Substitutions in a nanobody against a bacterial high potential iron-sulfur protein

The target is a high potential iron-sulfur proteins family profile domain-containing protein from Bacteria: MAQSTTELKKRAEEVDLSAESTNDDICGNCKYYQEMTDGIGYCAHRQVDMVVGEPWWCKLWEPDKETEAARKKG

The starting nanobody, numbered sequentially along its chain, is: QVQLQESGGGLVQAGGSLRLSCAASGSVISDYPGTWYRQAPGKQREWVATMNFSGDLYYASSVEGRFTLSRDNAKNTVYLQMNSLKPEDTAVYYCNLMQYDEQYWGQGTQVTVSS

Predicted structure:
């Protein structure tokens, strides 16, 4: 069962989902991101729960393990 | 400890069907998103299908219309029904459970489709 466009827009607004990031924090290096195809994945955060673009960002962003480890060394 | 066990793979002729199972222990599979991936020799892992938190189903274009996800909560098991199989579907199939920030993987089950 597909979610309605209205519901998806509401969730996107609630988490400030954006197709642009102003820094290196993107869905693609977020702990909740699961890659689907090139440049597209699924966000496994309960408040998002939708297909997202890899270069996108939202305010719930948290680093995946690789990014967290790399940033601690820097 | 969360563990995933895939089963149901095998050798089948083109046009045939198989049903893969992913049985979970240590977690309730219906509470979390579940995903199937596949990997053929010498190729990168390919996403196949996802069931999200809401129970919505997403499929890769290469399998849409032929593969169907379903779930049996009483058995704590997710199924991938694969119909109209093609030689291009030959791969090791892996199930994945995304529990919070942890991903759990099964060991994989081989599917071989002969022409």
């Amino acid at each position: 069962m597909a979610q309605s466009t209205t519901e998806l827009k509401k969730r996107a607004e609630e988490v400030d989902l954006s197709a642009e990031s102003t820094n290196d924090d993107i869905c693609g290096n977020c702990k909740y991101y699961q890659e689907m195809t090139d440049g597209i994945g699924y966000c496994a955060h309960r408040q998002v729960d939708m297909v997202v673009g890899e270069p996108w960002w939202c305010k719930l962003w948290e680093p995946d393990k690789e990014t967290e480890a790399a940033r601690k060394k820097g | 400890q969360v563990q995933l066990q895939e089963s149901g793979g095998g050798l089948v002729q083109a046009g045939g069907s198989l049903r893969l199972s992913c049985a979970a222990s240590g977690s309730v599979i219906s509470d979390y998103p579940g995903t199937w991936y596949r990997q053929a020799p010498g190729k990168q892992r390919e996403w196949v299908a996802t069931m999200n938190f809401s129970g919505d189903l997403y499929y890769a274009s290469s399998v849409e219309g032929r593969f169907t996800l379903s779930r049996d909560n009483a058995k704590n098991t997710v199924y991938l029904q694969m119909n109209s199989l093609k030689p291009e579907d030959t791969a090791v199939y892996y199930c994945n459970l995304m529990q919070y920030d942890e991903q759990y993987w099964g060991q994989g089950t081989q599917v071989t489709v002969s022409s």

All structures and binding effects here are computed, not measured.

1. Problem: Is the D56→N variant predicted to be a poorer binder than the starting design, our baseline? Solution: No, an equivalent one. In CDR2, asparagine keeps aspartate's hydrogen bond to target Q3 and rests against that residue, while losing touch with target M1 and A2. The negative charge appears dispensable. The baseline stays.

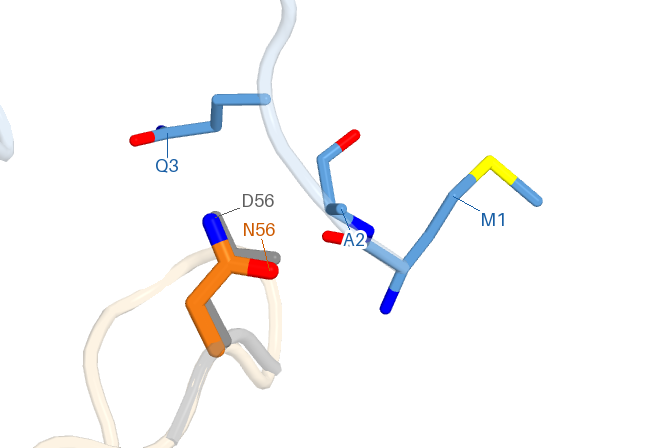
D56→N beside target M1, A2 and Q3, with the old side chain gray, the new one orange and target residues blue. Dashes in these pictures mark polar contacts in a single prediction; the text goes by what most predictions agree on, which may be fewer bonds.

2. Problem: Does combining P33→W in CDR1 with M98→H in CDR3 weaken predicted binding? Solution: Yes, greatly. Originally P33 lies against target Y42, and M98 against target Y32, Q34 and A44. The variant cannot be placed reliably on the target, so its contacts offer no explanation and neither substitution can be singled out. Both are dropped.

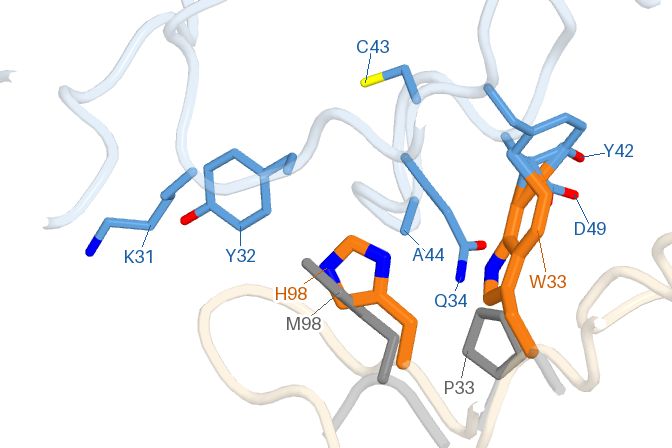
P33→W and M98→H near target Y32, Q34, Y42 and A44.

3. Problem: What consequence does M98→F have for modelled binding? Solution: Binding becomes stronger. Phenylalanine meets the same target residues as methionine, Y32, Q34 and A44, and binder D101 now also touches target Y32. A flat, rigid ring probably covers this surface better than a flexible chain. This variant becomes the baseline.

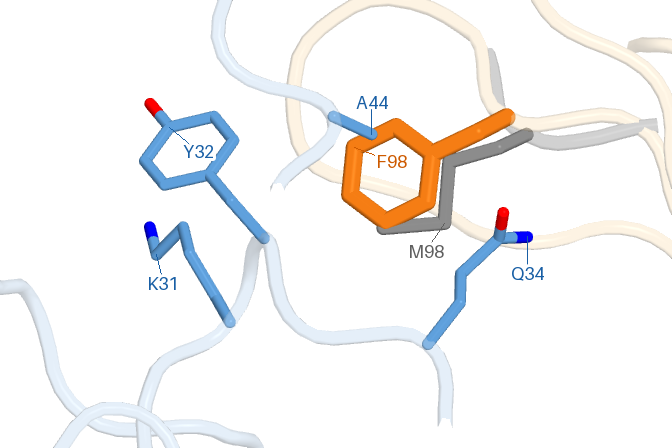
M98→F with target K31, Y32, Q34 and A44.

4. Problem: Would you expect F53→D to loosen the binder's hold on the target? Solution: Yes, the predicted hold loosens sharply. The CDR2 phenylalanine nestles against target A44, R46 and D49. Aspartate keeps the backbone hydrogen bond to target D49 and adds one to target Y42, but gives up the ring's packing and brings a negative charge near D49. Lost packing and repulsion probably both contribute. F53 stays.

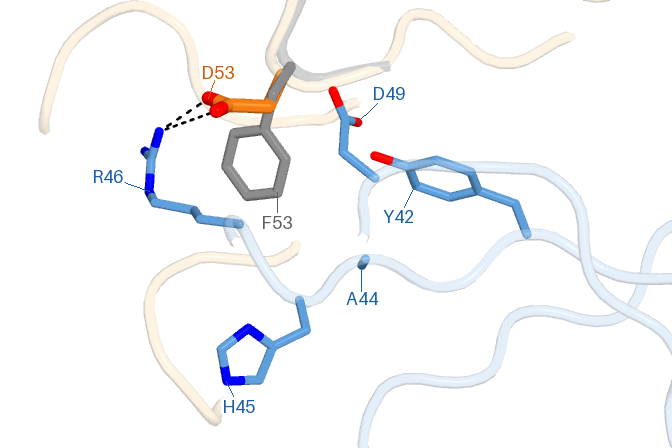
F53→D among target Y42, A44, R46 and D49.

5. Problem: Is computed binding diminished in the T35→P variant? Solution: Yes, diminished. T35 in CDR1 hydrogen-bonds to target Q34, whereas proline merely touches it. The lost bond may matter, and proline may also distort the local backbone. The baseline keeps T35.

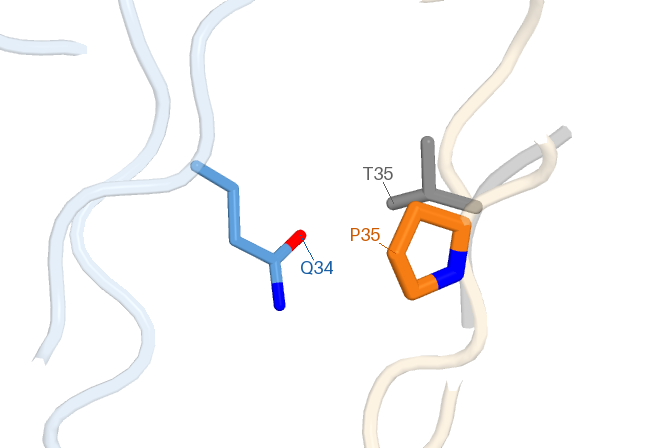
T35→P next to target Q34.

6. Problem: Is the P33→I variant predicted to be a poorer binder than the baseline? Solution: Yes, a poorer binder. Isoleucine reaches target A44 as well as Y42, but its neighbors rearrange. Binder N52 gives up target D49 for a hydrogen bond to target Y42, and binder Y58 replaces T50 against that ring. The extra bulk seems to disturb CDR2's fit, and proline is retained.

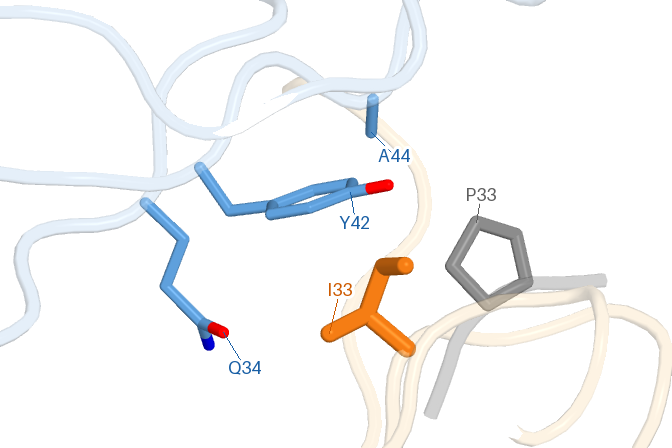
P33→I with target Q34, Y42 and A44.

7. Problem: Does pairing N52→D with S54→I weaken modelled binding? Solution: Yes, it does. Both original CDR2 residues hydrogen-bond to target D49, and S54 also bonds to target Q3. These bonds vanish, as does binder F53's backbone bond to D49. Isoleucine only leans on Q3, while the new aspartate sits near D49's like charge. That acidic site appears to prefer hydrogen-bond donors. Neither substitution is kept.

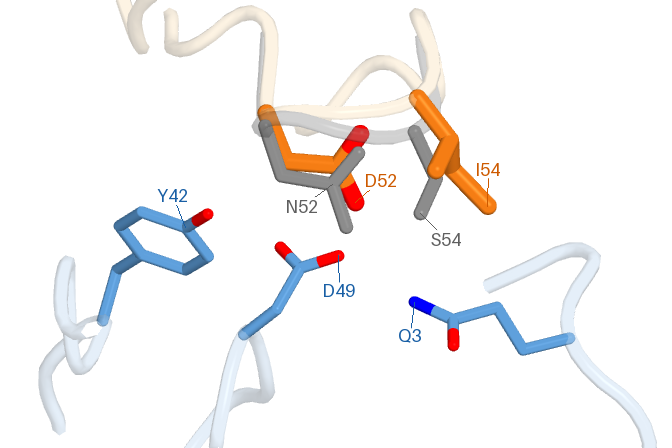
N52→D and S54→I with target Q3, Y42 and D49.

8. Problem: What consequence do D56→N and F98→W together have for predicted binding? Solution: Binding becomes stronger. Tryptophan still covers target Y32, Q34 and A44 and adds a hydrogen bond to Q34, which phenylalanine's ring cannot supply. Binder N56 preserves the bond to target Q3. Since D56→N alone made little difference earlier, tryptophan is the likelier source of the gain. Both enter the baseline.

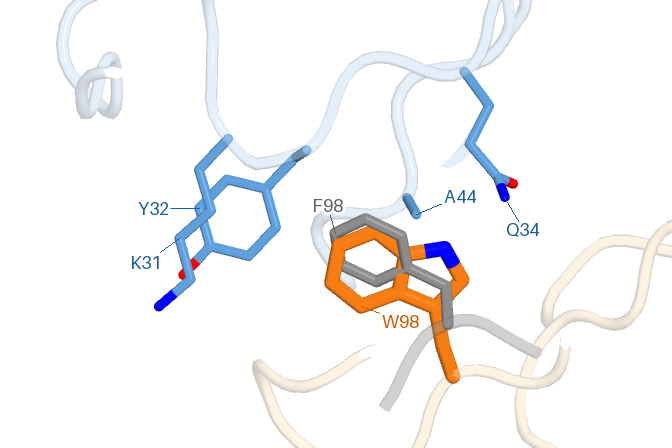
F98→W with target K31, Y32, Q34 and A44.

9. Problem: Would you expect N52→L with D101→L to loosen the binder's hold? Solution: Yes, the computed hold is far looser, and no dependable bound arrangement emerges. In the baseline, N52 hydrogen-bonds to target D49, and D101 in CDR3 forms a salt bridge with target K31. Leucine's side chain can do neither, a plausible cause, though the two effects cannot be separated. The baseline stands.

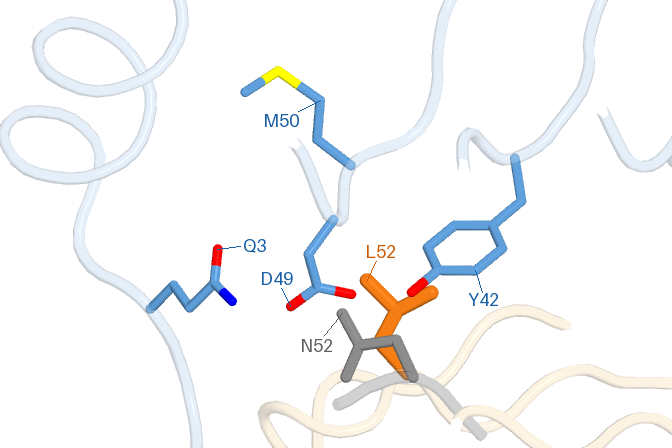
N52→L near target Q3, Y42, D49 and M50.

10. Problem: Is predicted binding diminished in the variant carrying Y32→I and D101→Y? Solution: Yes, diminished. The binder's Y32, in CDR1, hydrogen-bonds to target R46, but isoleucine finds no lasting partner. Tyrosine at 101 keeps the backbone bond to target K31 and contact with target Y32, yet lacks the charge for a salt bridge. Binder W98 also loses its bond to target Q34. Any of these losses could matter, and the pair is discarded.

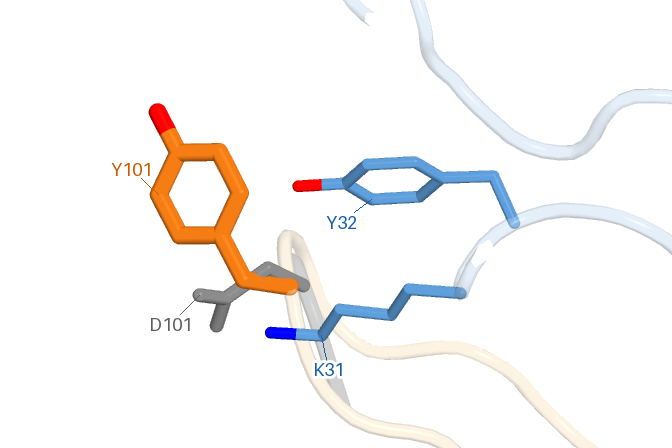
D101→Y beside target K31 and Y32.

11. Problem: Is the variant with S54→N, G55→L and N56→Y predicted to be a poorer binder than the baseline? Solution: No, a better binder. N54 retains a hydrogen bond to target D49, and Y56 lies against target Q3. Both positions stop hydrogen-bonding to Q3, but binder N52 and Y58 take over, and N52 also bonds to D49's backbone. G55 grazes target M1, while leucine makes no persistent contact. The gain may come from this reorganized CDR2 network, with no substitution individually creditable. All three join the baseline.

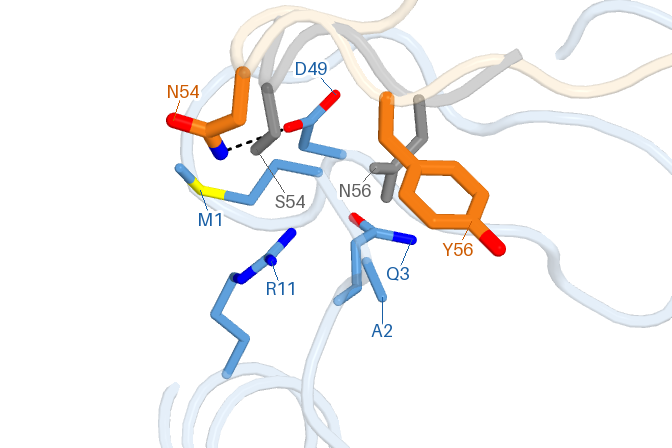
S54→N and N56→Y with target M1, Q3 and D49.

12. Problem: Does P33→M together with T50→L weaken computed binding? Solution: Yes, severely. Both positions still touch target Y42, and methionine extends to target Q34 and A44. However, binder N52 turns to bond with Y42, losing its hydrogen bonds to target Q3 and D49. As with P33→I, crowding around Y42 may displace a more valuable interaction. P33 and T50 remain.

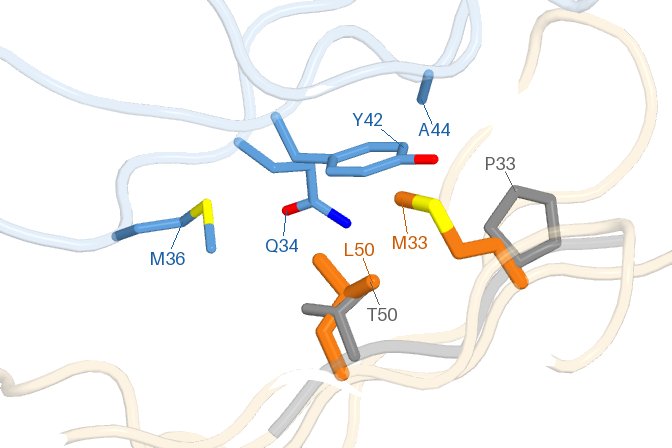
P33→M and T50→L with target Q34, Y42 and A44.

13. Problem: What consequence do Y56→G and Y100→D have for modelled binding? Solution: Binding becomes weaker. Glycine gives up tyrosine's contact with target Q3 and only brushes target M1, while binder N52 loses its hydrogen bonds to target Q3 and D49. CDR3 position 100 has no stable contact either way. Y56 may help organize CDR2, although an indirect effect of D100 remains possible. The baseline is unchanged.

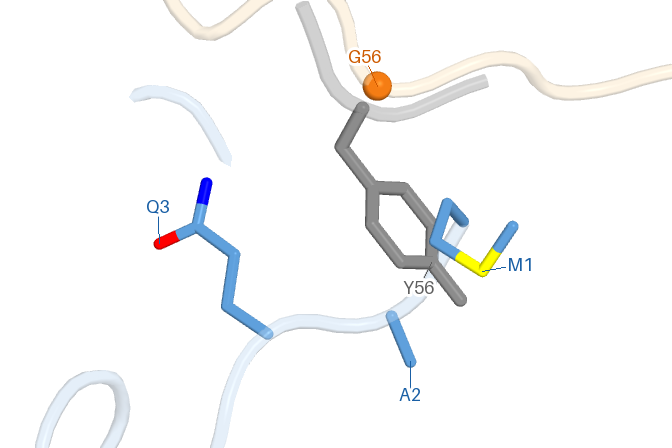
Y56→G near target M1, A2 and Q3.

14. Problem: Would you expect Y32→D with N96→F to loosen the binder's hold? Solution: No, the predicted hold is about the same. Binder position 32 only skims target R46 before and after. In CDR3, phenylalanine replaces asparagine's hydrogen bond to target Q34 with packing. Binder Q103 also loses its bond to Q34, but binder T50 gains one, so the changes may offset each other. The baseline is retained.

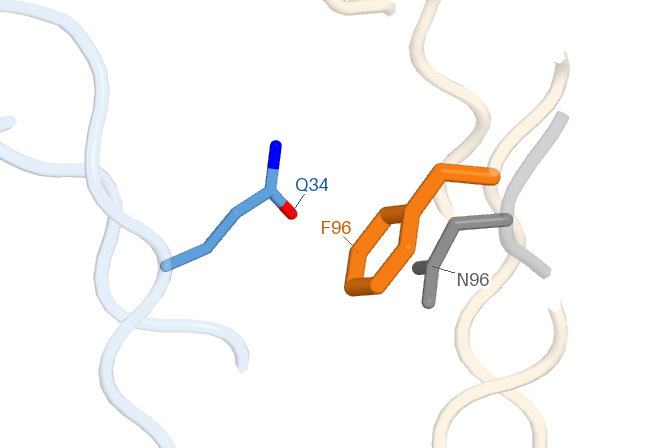
N96→F beside target Q34.

15. Problem: Is computed binding diminished in the variant combining N54→K and Y56→E? Solution: Yes, diminished. Lysine turns a hydrogen bond with target D49 into a salt bridge, but approaches the positive target R11. Glutamate adds a hydrogen bond to target Q3, yet binder N52 and Y58 lose theirs, and N52 also releases D49's backbone. Repulsion and the disrupted network plausibly outweigh the new bonds. Neither substitution is adopted.

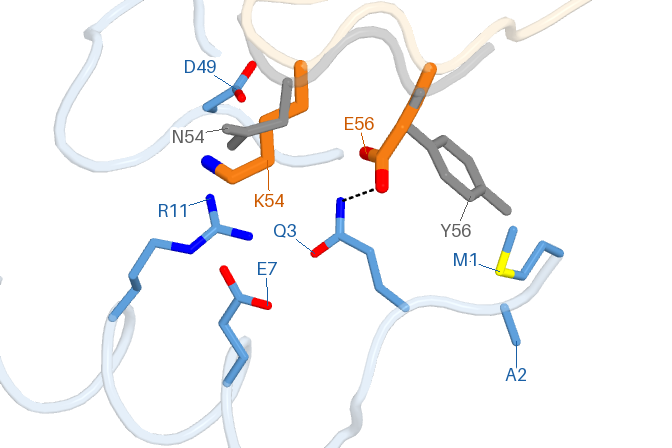
N54→K and Y56→E with target Q3, R11 and D49.

16. Problem: Is the variant with N52→S and F53→W predicted to be a poorer binder than the baseline? Solution: Yes, a poorer binder. Serine still touches target Y42 but lacks asparagine's hydrogen bonds to target Q3 and D49, perhaps being too short. Tryptophan keeps most of phenylalanine's packing and adds hydrogen bonds to target Y42 and the backbone of A44, apparently without compensating. Both are set aside.

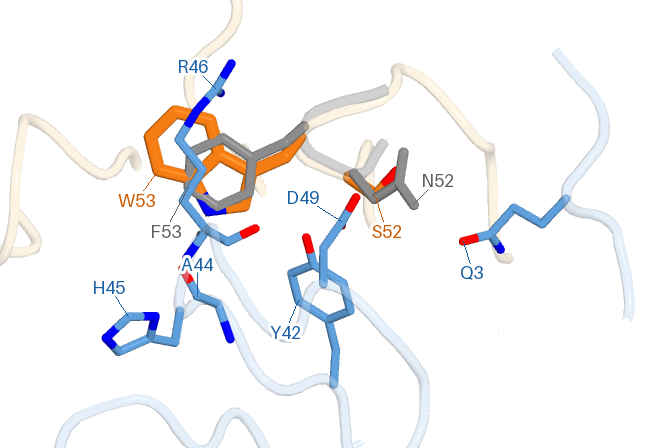
N52→S and F53→W with target Q3, Y42, A44, R46 and D49.

The best design is variant 11, which carries S54→N, G55→L, D56→Y and M98→W relative to the start. It is predicted to bind far better, with a confidently modelled interface: QVQLQESGGGLVQAGGSLRLSCAASGSVISDYPGTWYRQAPGKQREWVATMNFNLYLYYASSVEGRFTLSRDNAKNTVYLQMNSLKPEDTAVYYCNLWQYDEQYWGQGTQVTVSS

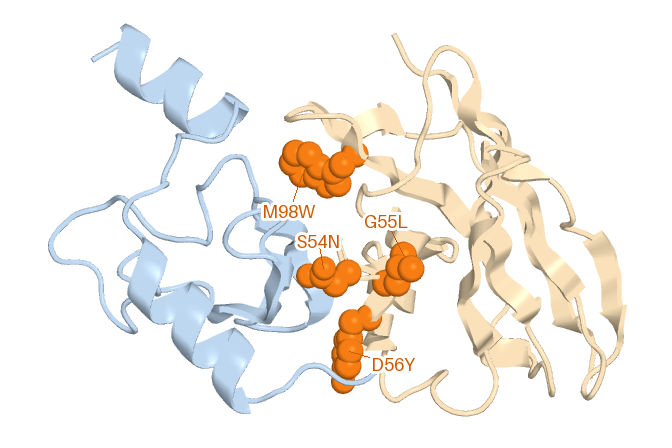
The final complex, with the target pale blue, the binder pale orange and side chains differing from the start as orange spheres.

The predictions favor aromatic residues at two binder positions: tryptophan at 98, covering target Y32 and A44 and hydrogen-bonding to Q34, and phenylalanine at 53, against target A44, H45, R46 and D49. They favor neutral hydrogen-bond donors at binder 52 and 54 for target D49, tyrosines at 56 and 58 around target Q3, and aspartate at 101 opposite target K31, though this evidence comes largely from combined substitutions. Binder framework residues Y37 and W47 also meet target E35 and M36, but are untested.

They disfavor acidic side chains near target D49, a positive charge near target R11, proline at binder 35, and bulk at binder 33, alone or with bulk at 50, where compact residues seem to suit target Y42. Added contacts generally fail to help when they cost binder N52 its bonds to target D49.